User: The target is a lysozyme from Enterobacteriaceae, possibly just one domain of it, and the binder is an antibody Fv.

Target sequence: MFRRAIIDPLIKASIPNSERAALYSFAYNVGTGAFARSTLLKKLNAGDQAGACNELKRWTYAGGKQWKGLITRREIEREVCTWGLK

Starting binder: VH: QVQLVQSGAEVKKPGSSVKVSCKASGYSFLFLLISWVRQAPGQGLEYLGYIIPLIGKINYNEKFKGRVTITADKSTSTAYMELSSLRSEDTAVYYCARGDPLPEGGTSLDVWGQGTMVTVSS VL: DVVMTQSPLSLPVTLGQPASISCRSSQSIVNYNGDILLNWFQQRPGQSPRRLIYKASNRDSGVPDRFSGSGSGTDFTLKISRVEAEDVGVYYCMQDDWEPYTFGQGTKLEIK

Predicted starting complex, target first:
């Protein structure tokens, strides 16, 4: 399965299910390569979960253009990501 | 199985307000995009706006800005649409419909409520 | 607002014959990932609308395969390969790319 086979080995931190779900949604949307290279993943694996969740706000562009749909998607993903930190 | 159940029919006088409820069941309410759509008798569909309860994002069709208020009560899994300063042309069936706010999942308006008839008459 | 223009507005069809409904958007309705955000709904007499097609060409679960959607650019088509009596109703296209989301005027399909 896309989420488990490709994404899970990249996540070195122990994280709540809600945070993991948000990261699957993000990786599915931007692609596993972009996820693997992201500052988000670096922060996550360095123990900065709040900082990792906040990185989602940066991912609102495609083709050099900012998209309302990506802004909304990242707001949702960030909210779910931060549920596990509460 | 997702269901959207709306409040019952209403008869209103011009100048008053109406508030229609839409209760969601069989799904997590927070992860829905709830849209409101109306249909005057014999007419087409007209989009009023939406709410995404998880993030509190609300969008209104500017045609109705200032008269329509969309809210959600997370504790009861219920969305509301209130239309103020009613006129006879507001007589319509009002629908709620849900969608996935993440467009990859097959997007807006895939499950509809049964509709609520609102009649505005002198 | 994005204007969605349907034609024809009234479509009498003989049972068993094909039907075709056209929808045109006043601007592109393509999302960031290349998806075409065009939906088709069916409203049978006295019922709530039902989604038939999403993302221009994807059939919803339970929708018969005689229904198909296609299109590119700003021009979209709903086809019914063989009209059945249960297909009577009004058909709407809708875009959900640009807020506010907008519907076409509707096409009333009737049996001759």
């Amino acid at each position: 399965m896309f989420r488990r086979a490709i994404i899970d080995p990249l996540i070195k931190a122990s994280i709540p299910n809600s945070e993991r779900a948000a990261l699957y949604s993000f990786a599915y949307n931007v692609g596993t390569g972009a996820f693997a290279r992201s500052t988000l993943l670096k922060k996550l694996n360095a123990g900065d979960q709040a900082g990792a969740c906040n990185e989602l706000k940066r991912w609102t562009y495609a083709g050099g253009k900012q998209w309302k749909g990506l802004i909304t998607r990242r707001e949702i993903e960030r909210e779910v990501c931060t549920w596990g930190l509460k | 199985q997702v269901q959207l159940v709306q409040s019952g029919a209403e008869v209103k006088k011009p100048g008053s307000s109406v508030k229609v409820s839409c209760k969601a069941s069989g799904y997590s309410f927070l992860f829905l995009l709830i849209s409101w759509v109306r249909q005057a008798p014999g007419q087409g569909l007209e989009y009023l706006g939406y709410i995404i309860p998880l993030i509190g994002k609300i969008n209104y069709n500017e045609k109705f800005k200032g008269r329509v208020t969309i809210t959600a009560d997370k504790s009861t899994s219920t969305a509301y649409m209130e239309l103020s300063s009613l006129r006879s042309e507001d007589t319509a069936v009002y629908y709620c419909a849900r969608g996935d706010p993440l467009p990859e999942g097959g997007t807006s308006l895939d499950v509809w409520g049964q509709g609520t008839m609102v009649t505005v008459s002198s | 607002d994005v204007v969605m223009t349907q034609s024809p507005l009234s479509l009498p069809v003989t049972l068993g014959q094909p039907a075709s409904i056209s929808c045109r958007s006043s601007q592109s309705i393509v999302n960031y990932n290349g998806d075409i955000l065009l939906n088709w709904f069916q409203q049978r007499p006295g019922q709530s609308p039902r989604r038939l097609i999403y993302k221009a060409s994807n059939r919803d679960s339970g929708v018969p395969d005689r229904f198909s959607g296609s299109g590119s650019g700003t021009d979209f088509t709903l086809k019914i390969s063989r009209v059945e009596a249960e297909d009577v109703g009004v058909y709407y296209c809708m875009q959900d790319d640009w807020e506010p989301y907008t519907f076409g005027q509707g096409t009333k399909l009737e049996i001759k």

Where do they meet?

Reply: The modelled site is mostly helical, including the target stretch from K68 to W83, with A62 and W67 in a loop. All structures and binding changes here are computed predictions, not laboratory measurements. Binder residues are marked HC (heavy chain) or LC (light chain), unmarked residues are the target's, and numbering is sequential along each chain. Each mutant is built on and compared with the template, the best design so far, which only an improvement replaces.

User: HC P103, in CDR-H3, has no stable contact with the target. What is the verdict on HC P103→N?

Reply: It is predicted to be beneficial, so this mutant becomes the template. The asparagine makes no lasting contact either, but LC Y32 gains a hydrogen bond to N29. Any benefit is probably indirect, perhaps from a less constrained loop.

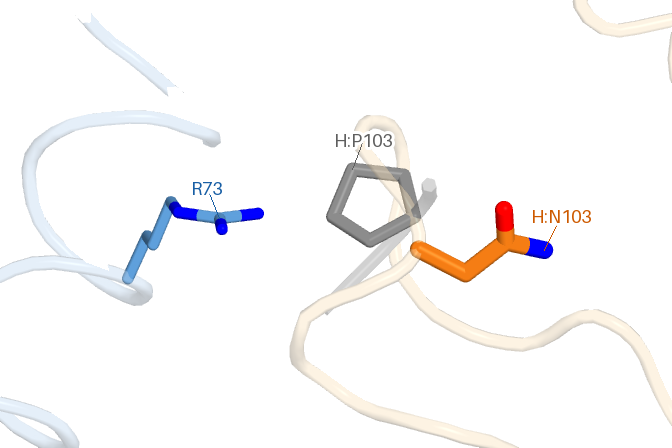
HC P103→N near target R73, with the old side chain gray, the new one orange and target residues blue. Each close-up shows one of several predicted models, with close polar atoms joined by dashes; the discussion ignores those that don't recur across predictions.

User: In CDR-H2, HC L54 rests on I76 and E79, and HC I55 on E75 and I76. In CDR-L1, LC Y32 contacts N29, W67 and L70. Does combining HC L54→D, HC I55→L and LC Y32→F gain or lose affinity?

Reply: It loses a great deal of predicted affinity, and no reliable binding pose emerges. An aspartate beside hydrophobic I76 and acidic E79 is a plausible cause, but the three changes cannot be separated.

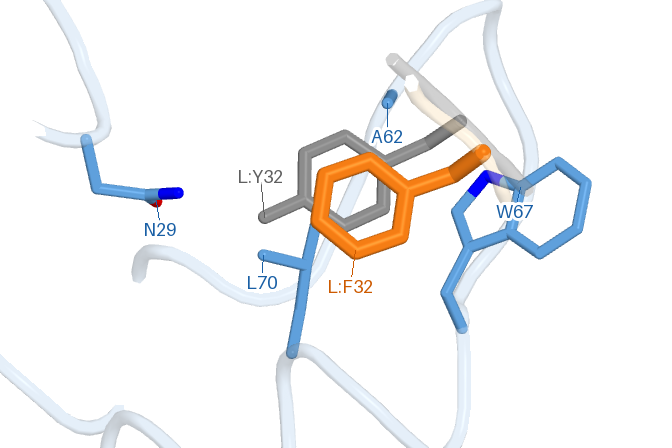
LC Y32→F with target N29, A62, W67 and L70.

User: HC L102 in CDR-H3 lies against R73 and I76, with a backbone hydrogen bond to R73. LC E99 in CDR-L3 grazes K68. Would HC L102→Y with LC E99→D hurt binding?

Reply: No, the prediction shows no real effect, and the template stays. Tyrosine keeps the packing without the backbone bond, while aspartate forms a salt bridge with K68. Contacts also appear elsewhere, including a salt bridge from HC K57 to E75, yet they bring no net gain.

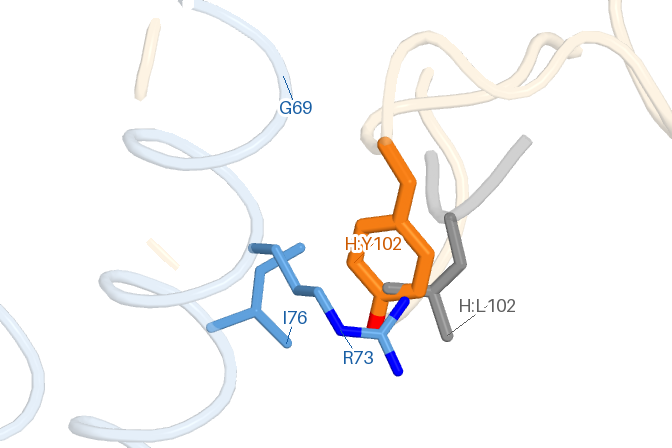
HC L102→Y with target G69, R73 and I76, the old binder overlaid on the new pose.

User: HC P101 in CDR-H3 sits against I76. Does HC P101→F leave binding unchanged?

Reply: No, predicted binding drops sharply. Phenylalanine still reaches I76, but HC L102 loses its packing against R73, and LC Y32 loses its bond to N29 while picking up G69. The large ring may unsettle its neighbours, or the loop may need proline's rigidity.

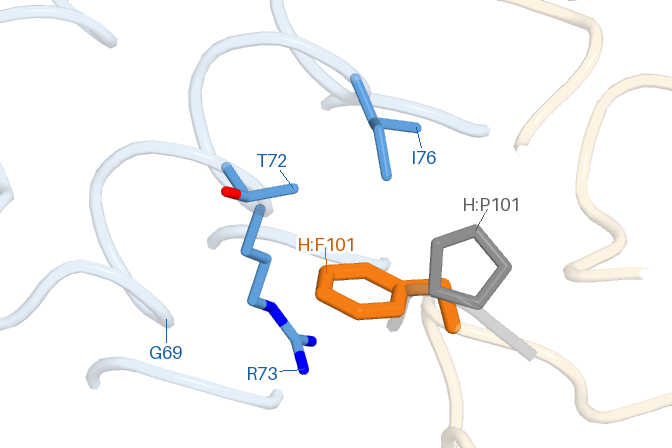
HC P101→F with target G69, T72, R73 and I76.

User: LC V30 in CDR-L1 only brushes W67. Would you expect LC V30→L to loosen the binder's hold?

Reply: No, the modelled hold is about the same, and the change is not kept. Leucine also just brushes W67, so its extra carbon seems to add no useful packing.

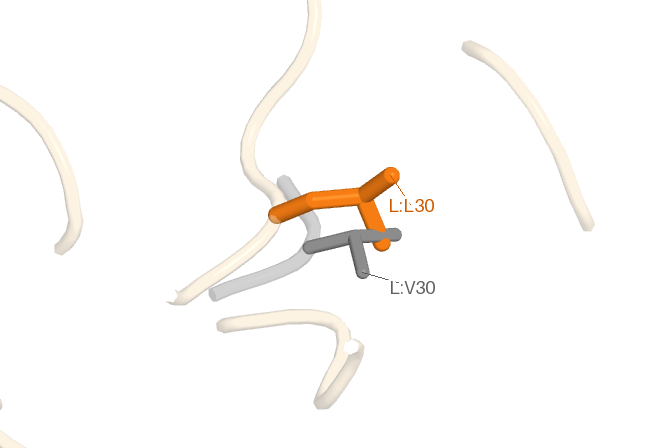
LC V30→L, with no target residue close enough to draw.

User: HC P101 contacts I76, and LC N31 in CDR-L1 lightly touches W67. What is the verdict on HC P101→V with LC N31→S?

Reply: Detrimental, according to the prediction. Valine keeps the I76 contact, but serine makes no stable one. HC F31 also comes off W83, and HC L102 off I76. Losing proline may disturb the surrounding packing, though serine could share the blame.

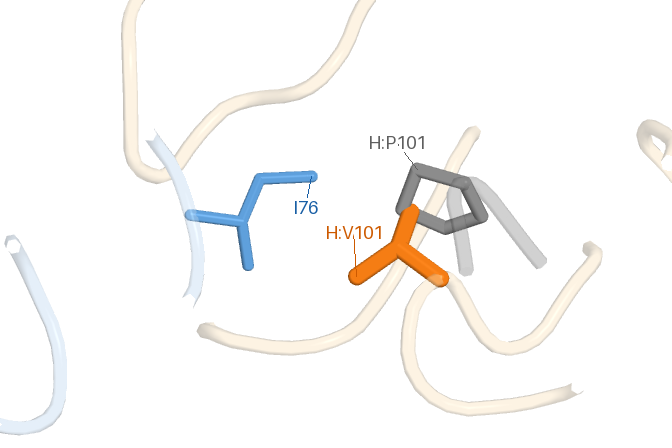
HC P101→V with target I76.

User: HC L54 lies against I76 and E79, while LC W98 in CDR-L3 has no regular target partner. Does the mutant with HC L54→V and LC W98→E gain or lose affinity?

Reply: It gains predicted affinity, and both changes enter the template. Valine keeps I76 and trades E79 for W83, whose broad ring may better suit a small hydrophobic side chain. The glutamate makes no stable contact, but an indirect contribution remains possible.

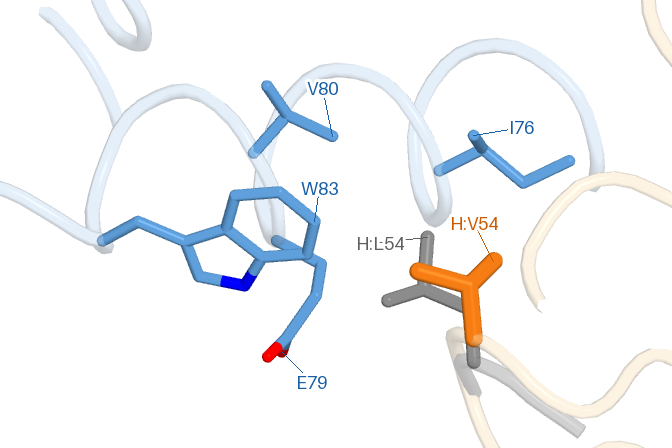
HC L54→V with target I76, E79, V80 and W83.

User: HC I52 in CDR-H2 touches I76, and LC Y32 now nestles against A62, W67 and L70. Would HC I52→V with LC Y32→F hurt how the binder sticks?

Reply: Yes, it is predicted to hurt badly. Both new residues keep the same partners, so the contacts do not explain the loss. The missing methyl group, the missing hydroxyl or both could matter.

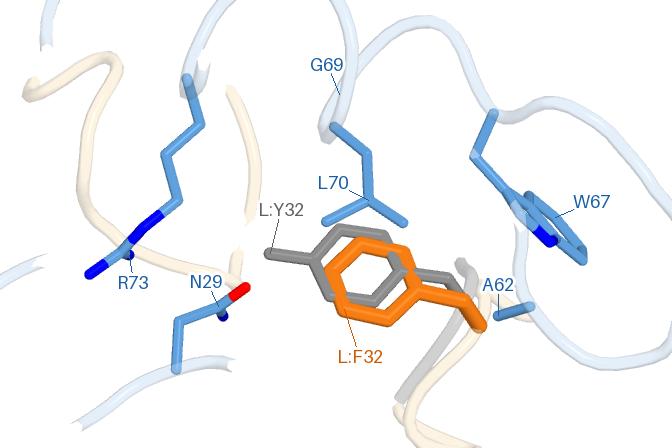
LC Y32→F with target N29, A62, W67, G69, L70 and R73.

User: HC P101 meets I76, while LC V30 and LC N31 skim W67. Does combining HC P101→V, LC V30→S and LC N31→D leave binding unchanged?

Reply: No, computed binding falls steeply. Those contacts persist, but HC F31 loses W83, as in the other mutant carrying HC P101→V. Polar and charged groups beside the W67 ring may add to the cost, though no change is isolated here.

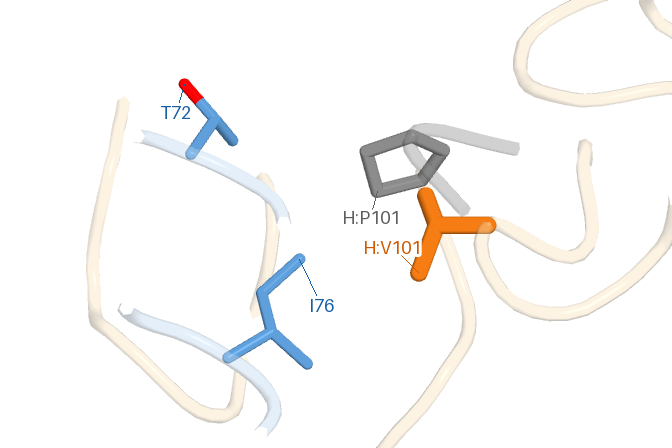
HC P101→V with target T72 and I76.

User: Would you expect LC Y32→L alone, replacing the ring that lies against A62, W67 and L70, to loosen the hold?

Reply: Yes, the predicted hold loosens greatly. Leucine retains only W67, and across the interface HC F31 and HC V54 both lose W83. Tyrosine probably spans a patch that leucine cannot cover, helping to seat the whole Fv.

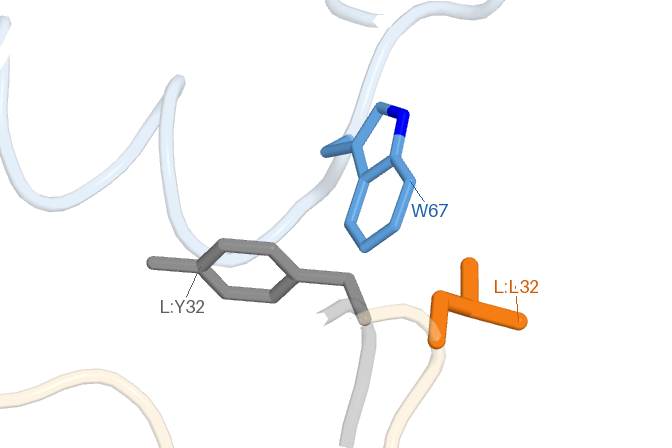
LC Y32→L with target W67, the old binder overlaid on the new pose.

User: HC I55 contacts E75, I76 and E79, and LC V30 grazes W67. Does HC I55→H with LC V30→L gain or lose affinity?

Reply: It is predicted to lose a lot. Histidine hydrogen-bonds to E75 but gives up E79, and the leucine has no stable contact. HC V54 shifts from I76 and W83 to V80, and HC F31 loses W83. Since LC V30→L alone is neutral on an earlier template, histidine is the likelier cause, its new bond apparently not repaying the lost packing.

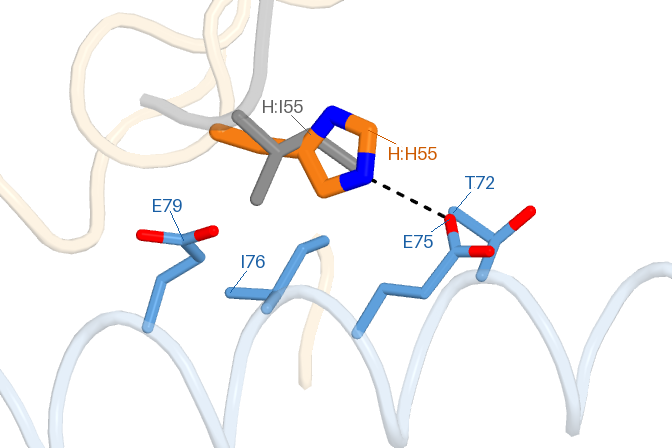
HC I55→H with target T72, E75, I76 and E79.

User: HC I52 leans on I76. Would HC I52→F hurt binding?

Reply: Yes, the predicted damage is severe. The binder can no longer be placed with confidence, so there are no new contacts to interpret. There may be too little room for a ring beside the target helix.

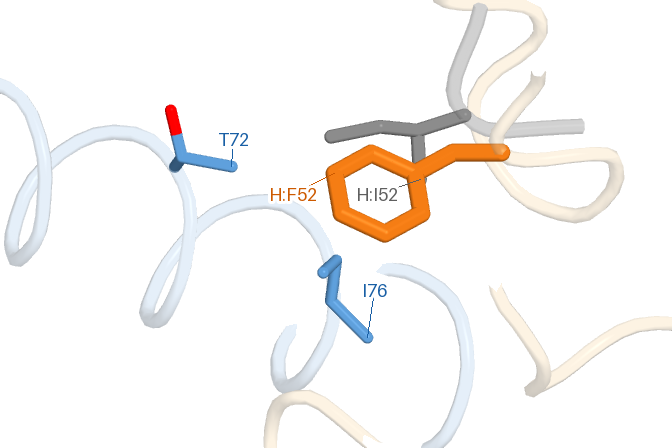
HC I52→F with target T72 and I76.

User: HC I58 in CDR-H2 has no stable target contact, and HC E104 in CDR-H3 hydrogen-bonds to N29. Does HC I58→T with HC E104→P leave binding unchanged?

Reply: Yes, predicted binding is essentially unchanged, and the template stays. Neither new residue engages the target consistently, which suggests that this bond to N29 is dispensable.

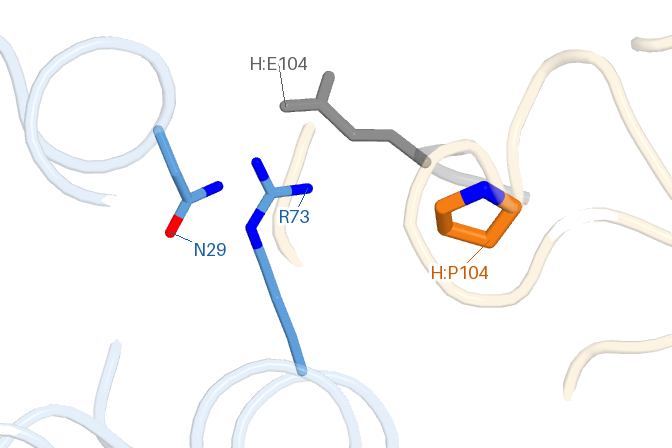
HC E104→P with target N29 and R73.

User: HC K57 in CDR-H2 hydrogen-bonds to T72, and HC P101 touches I76. Would you expect HC K57→H with HC P101→V to loosen the hold?

Reply: Yes, it is expected to loosen drastically, with no trustworthy pose. Histidine lacks lysine's reach and most of its charge, which may compound the loss of proline, but their shares are unknown.

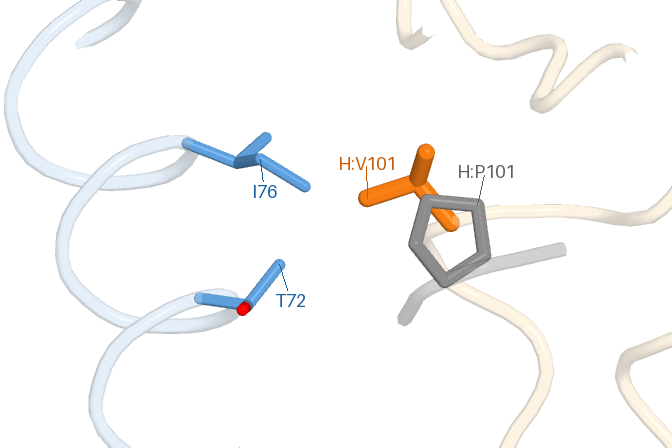
HC P101→V with target T72 and I76, the mutant overlaid on the earlier design's pose.

User: LC V30 and LC N31 only skim W67, and LC D97 in CDR-L3 makes no lasting contact. What is the verdict on LC V30→I, LC N31→I and LC D97→L together?

Reply: Beneficial in the prediction, so all three join the template. LC I31 now packs against W67, while LC I30 and LC L97 touch it lightly. A more hydrophobic surface probably suits that ring, although no single change can take the credit.

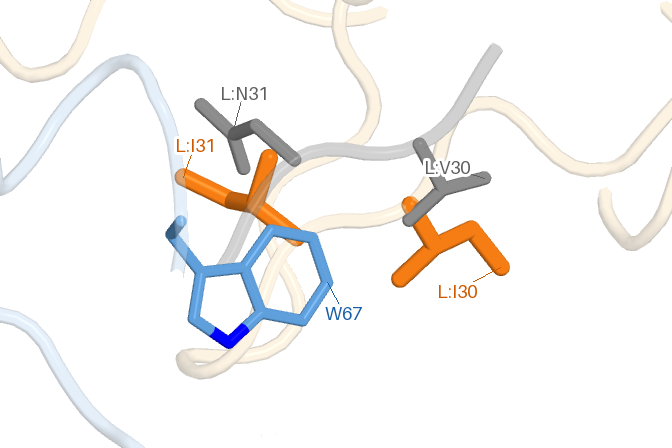
LC N31→I and LC V30→I with target W67.

User: HC V54 sits against I76 and W83. Does HC V54→I gain or lose affinity?

Reply: It loses heavily in predicted affinity. Isoleucine contacts I76 and E79 rather than W83, much like the leucine that valine replaces. Despite some gains elsewhere, HC F31 loses I76 and HC K57 loses a salt bridge with E75. Even one extra carbon seems to spoil the fit.

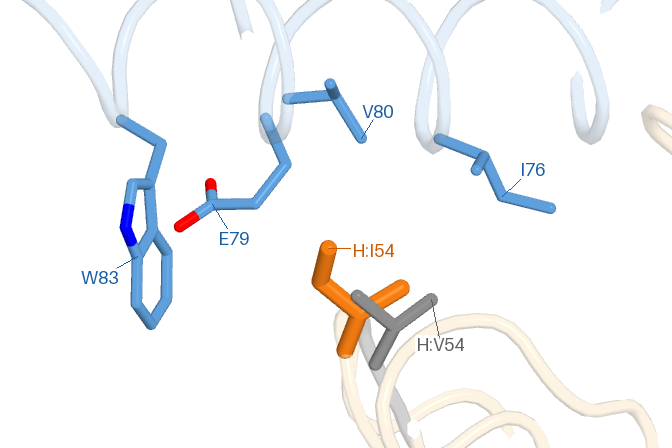
HC V54→I with target I76, E79, V80 and W83.

User: HC F31 in CDR-H1 covers I76, V80 and W83. HC I52 now just grazes T72 and I76, and HC L102 lies against R73 and I76. Would HC F31→L, HC I52→V and HC L102→D together hurt binding?

Reply: Yes, they are predicted to hurt greatly. Valine contacts I76, but leucine hardly reaches the ring's former partners, and aspartate keeps only the backbone bond to R73. Lost hydrophobic packing is the likely cause, and new polar contacts from HC E104 and LC Y32 do not make up for it.

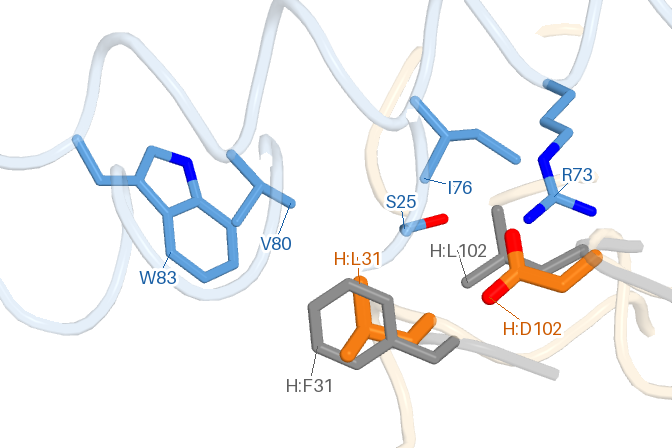
HC F31→L and HC L102→D with target S25, R73, I76, V80 and W83.

User: Does HC P101→E, replacing the proline against I76, leave binding unchanged?

Reply: No, modelled binding goes far down. Glutamate finds no stable partner and the pose shifts, costing HC F31 its I76 contact and HC L102 its bond to R73. A charge probably suits this hydrophobic spot poorly, and the loop may again miss proline's shape.

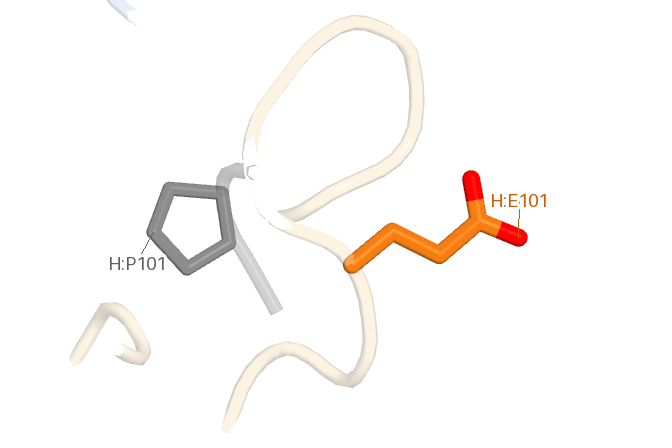
HC P101→E, the old binder overlaid on the new pose, with no target residue close enough to draw.

User: Which design comes out best overall?

Reply: It is the template carrying HC P103→N, HC L54→V, LC V30→I, LC N31→I, LC D97→L and LC W98→E. It is predicted to bind far better than the start, with a confidently modelled interface.

Its sequence: VH: QVQLVQSGAEVKKPGSSVKVSCKASGYSFLFLLISWVRQAPGQGLEYLGYIIPVIGKINYNEKFKGRVTITADKSTSTAYMELSSLRSEDTAVYYCARGDPLNEGGTSLDVWGQGTMVTVSS VL: DVVMTQSPLSLPVTLGQPASISCRSSQSIIIYNGDILLNWFQQRPGQSPRRLIYKASNRDSGVPDRFSGSGSGTDFTLKISRVEAEDVGVYYCMQDLEEPYTFGQGTKLEIK

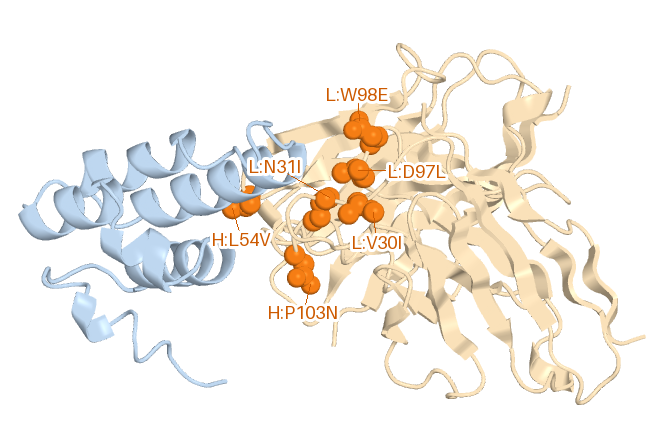
The whole final complex, target pale blue and binder pale orange, with side chains that differ from the start as orange spheres.

User: What does this target want from a binder?

Reply: The predictions favor closely fitted hydrophobic packing on two patches. On the helical face around I76, V80 and W83, they favor an aromatic ring at HC 31, a small valine at HC 54, isoleucines at HC 52 and HC 55, proline at HC 101, and leucine or tyrosine at HC 102. Around W67, they favor tyrosine at LC 32 with aliphatic neighbours such as LC I31. Among polar contacts, HC K57 reaches T72 and E75, while HC E104 appears replaceable.

They disfavor extra bulk at HC 52 or HC 54, acidic side chains against I76, and replacing HC P101 or LC Y32. They also suggest that a new hydrogen bond is a poor trade for packing already in place.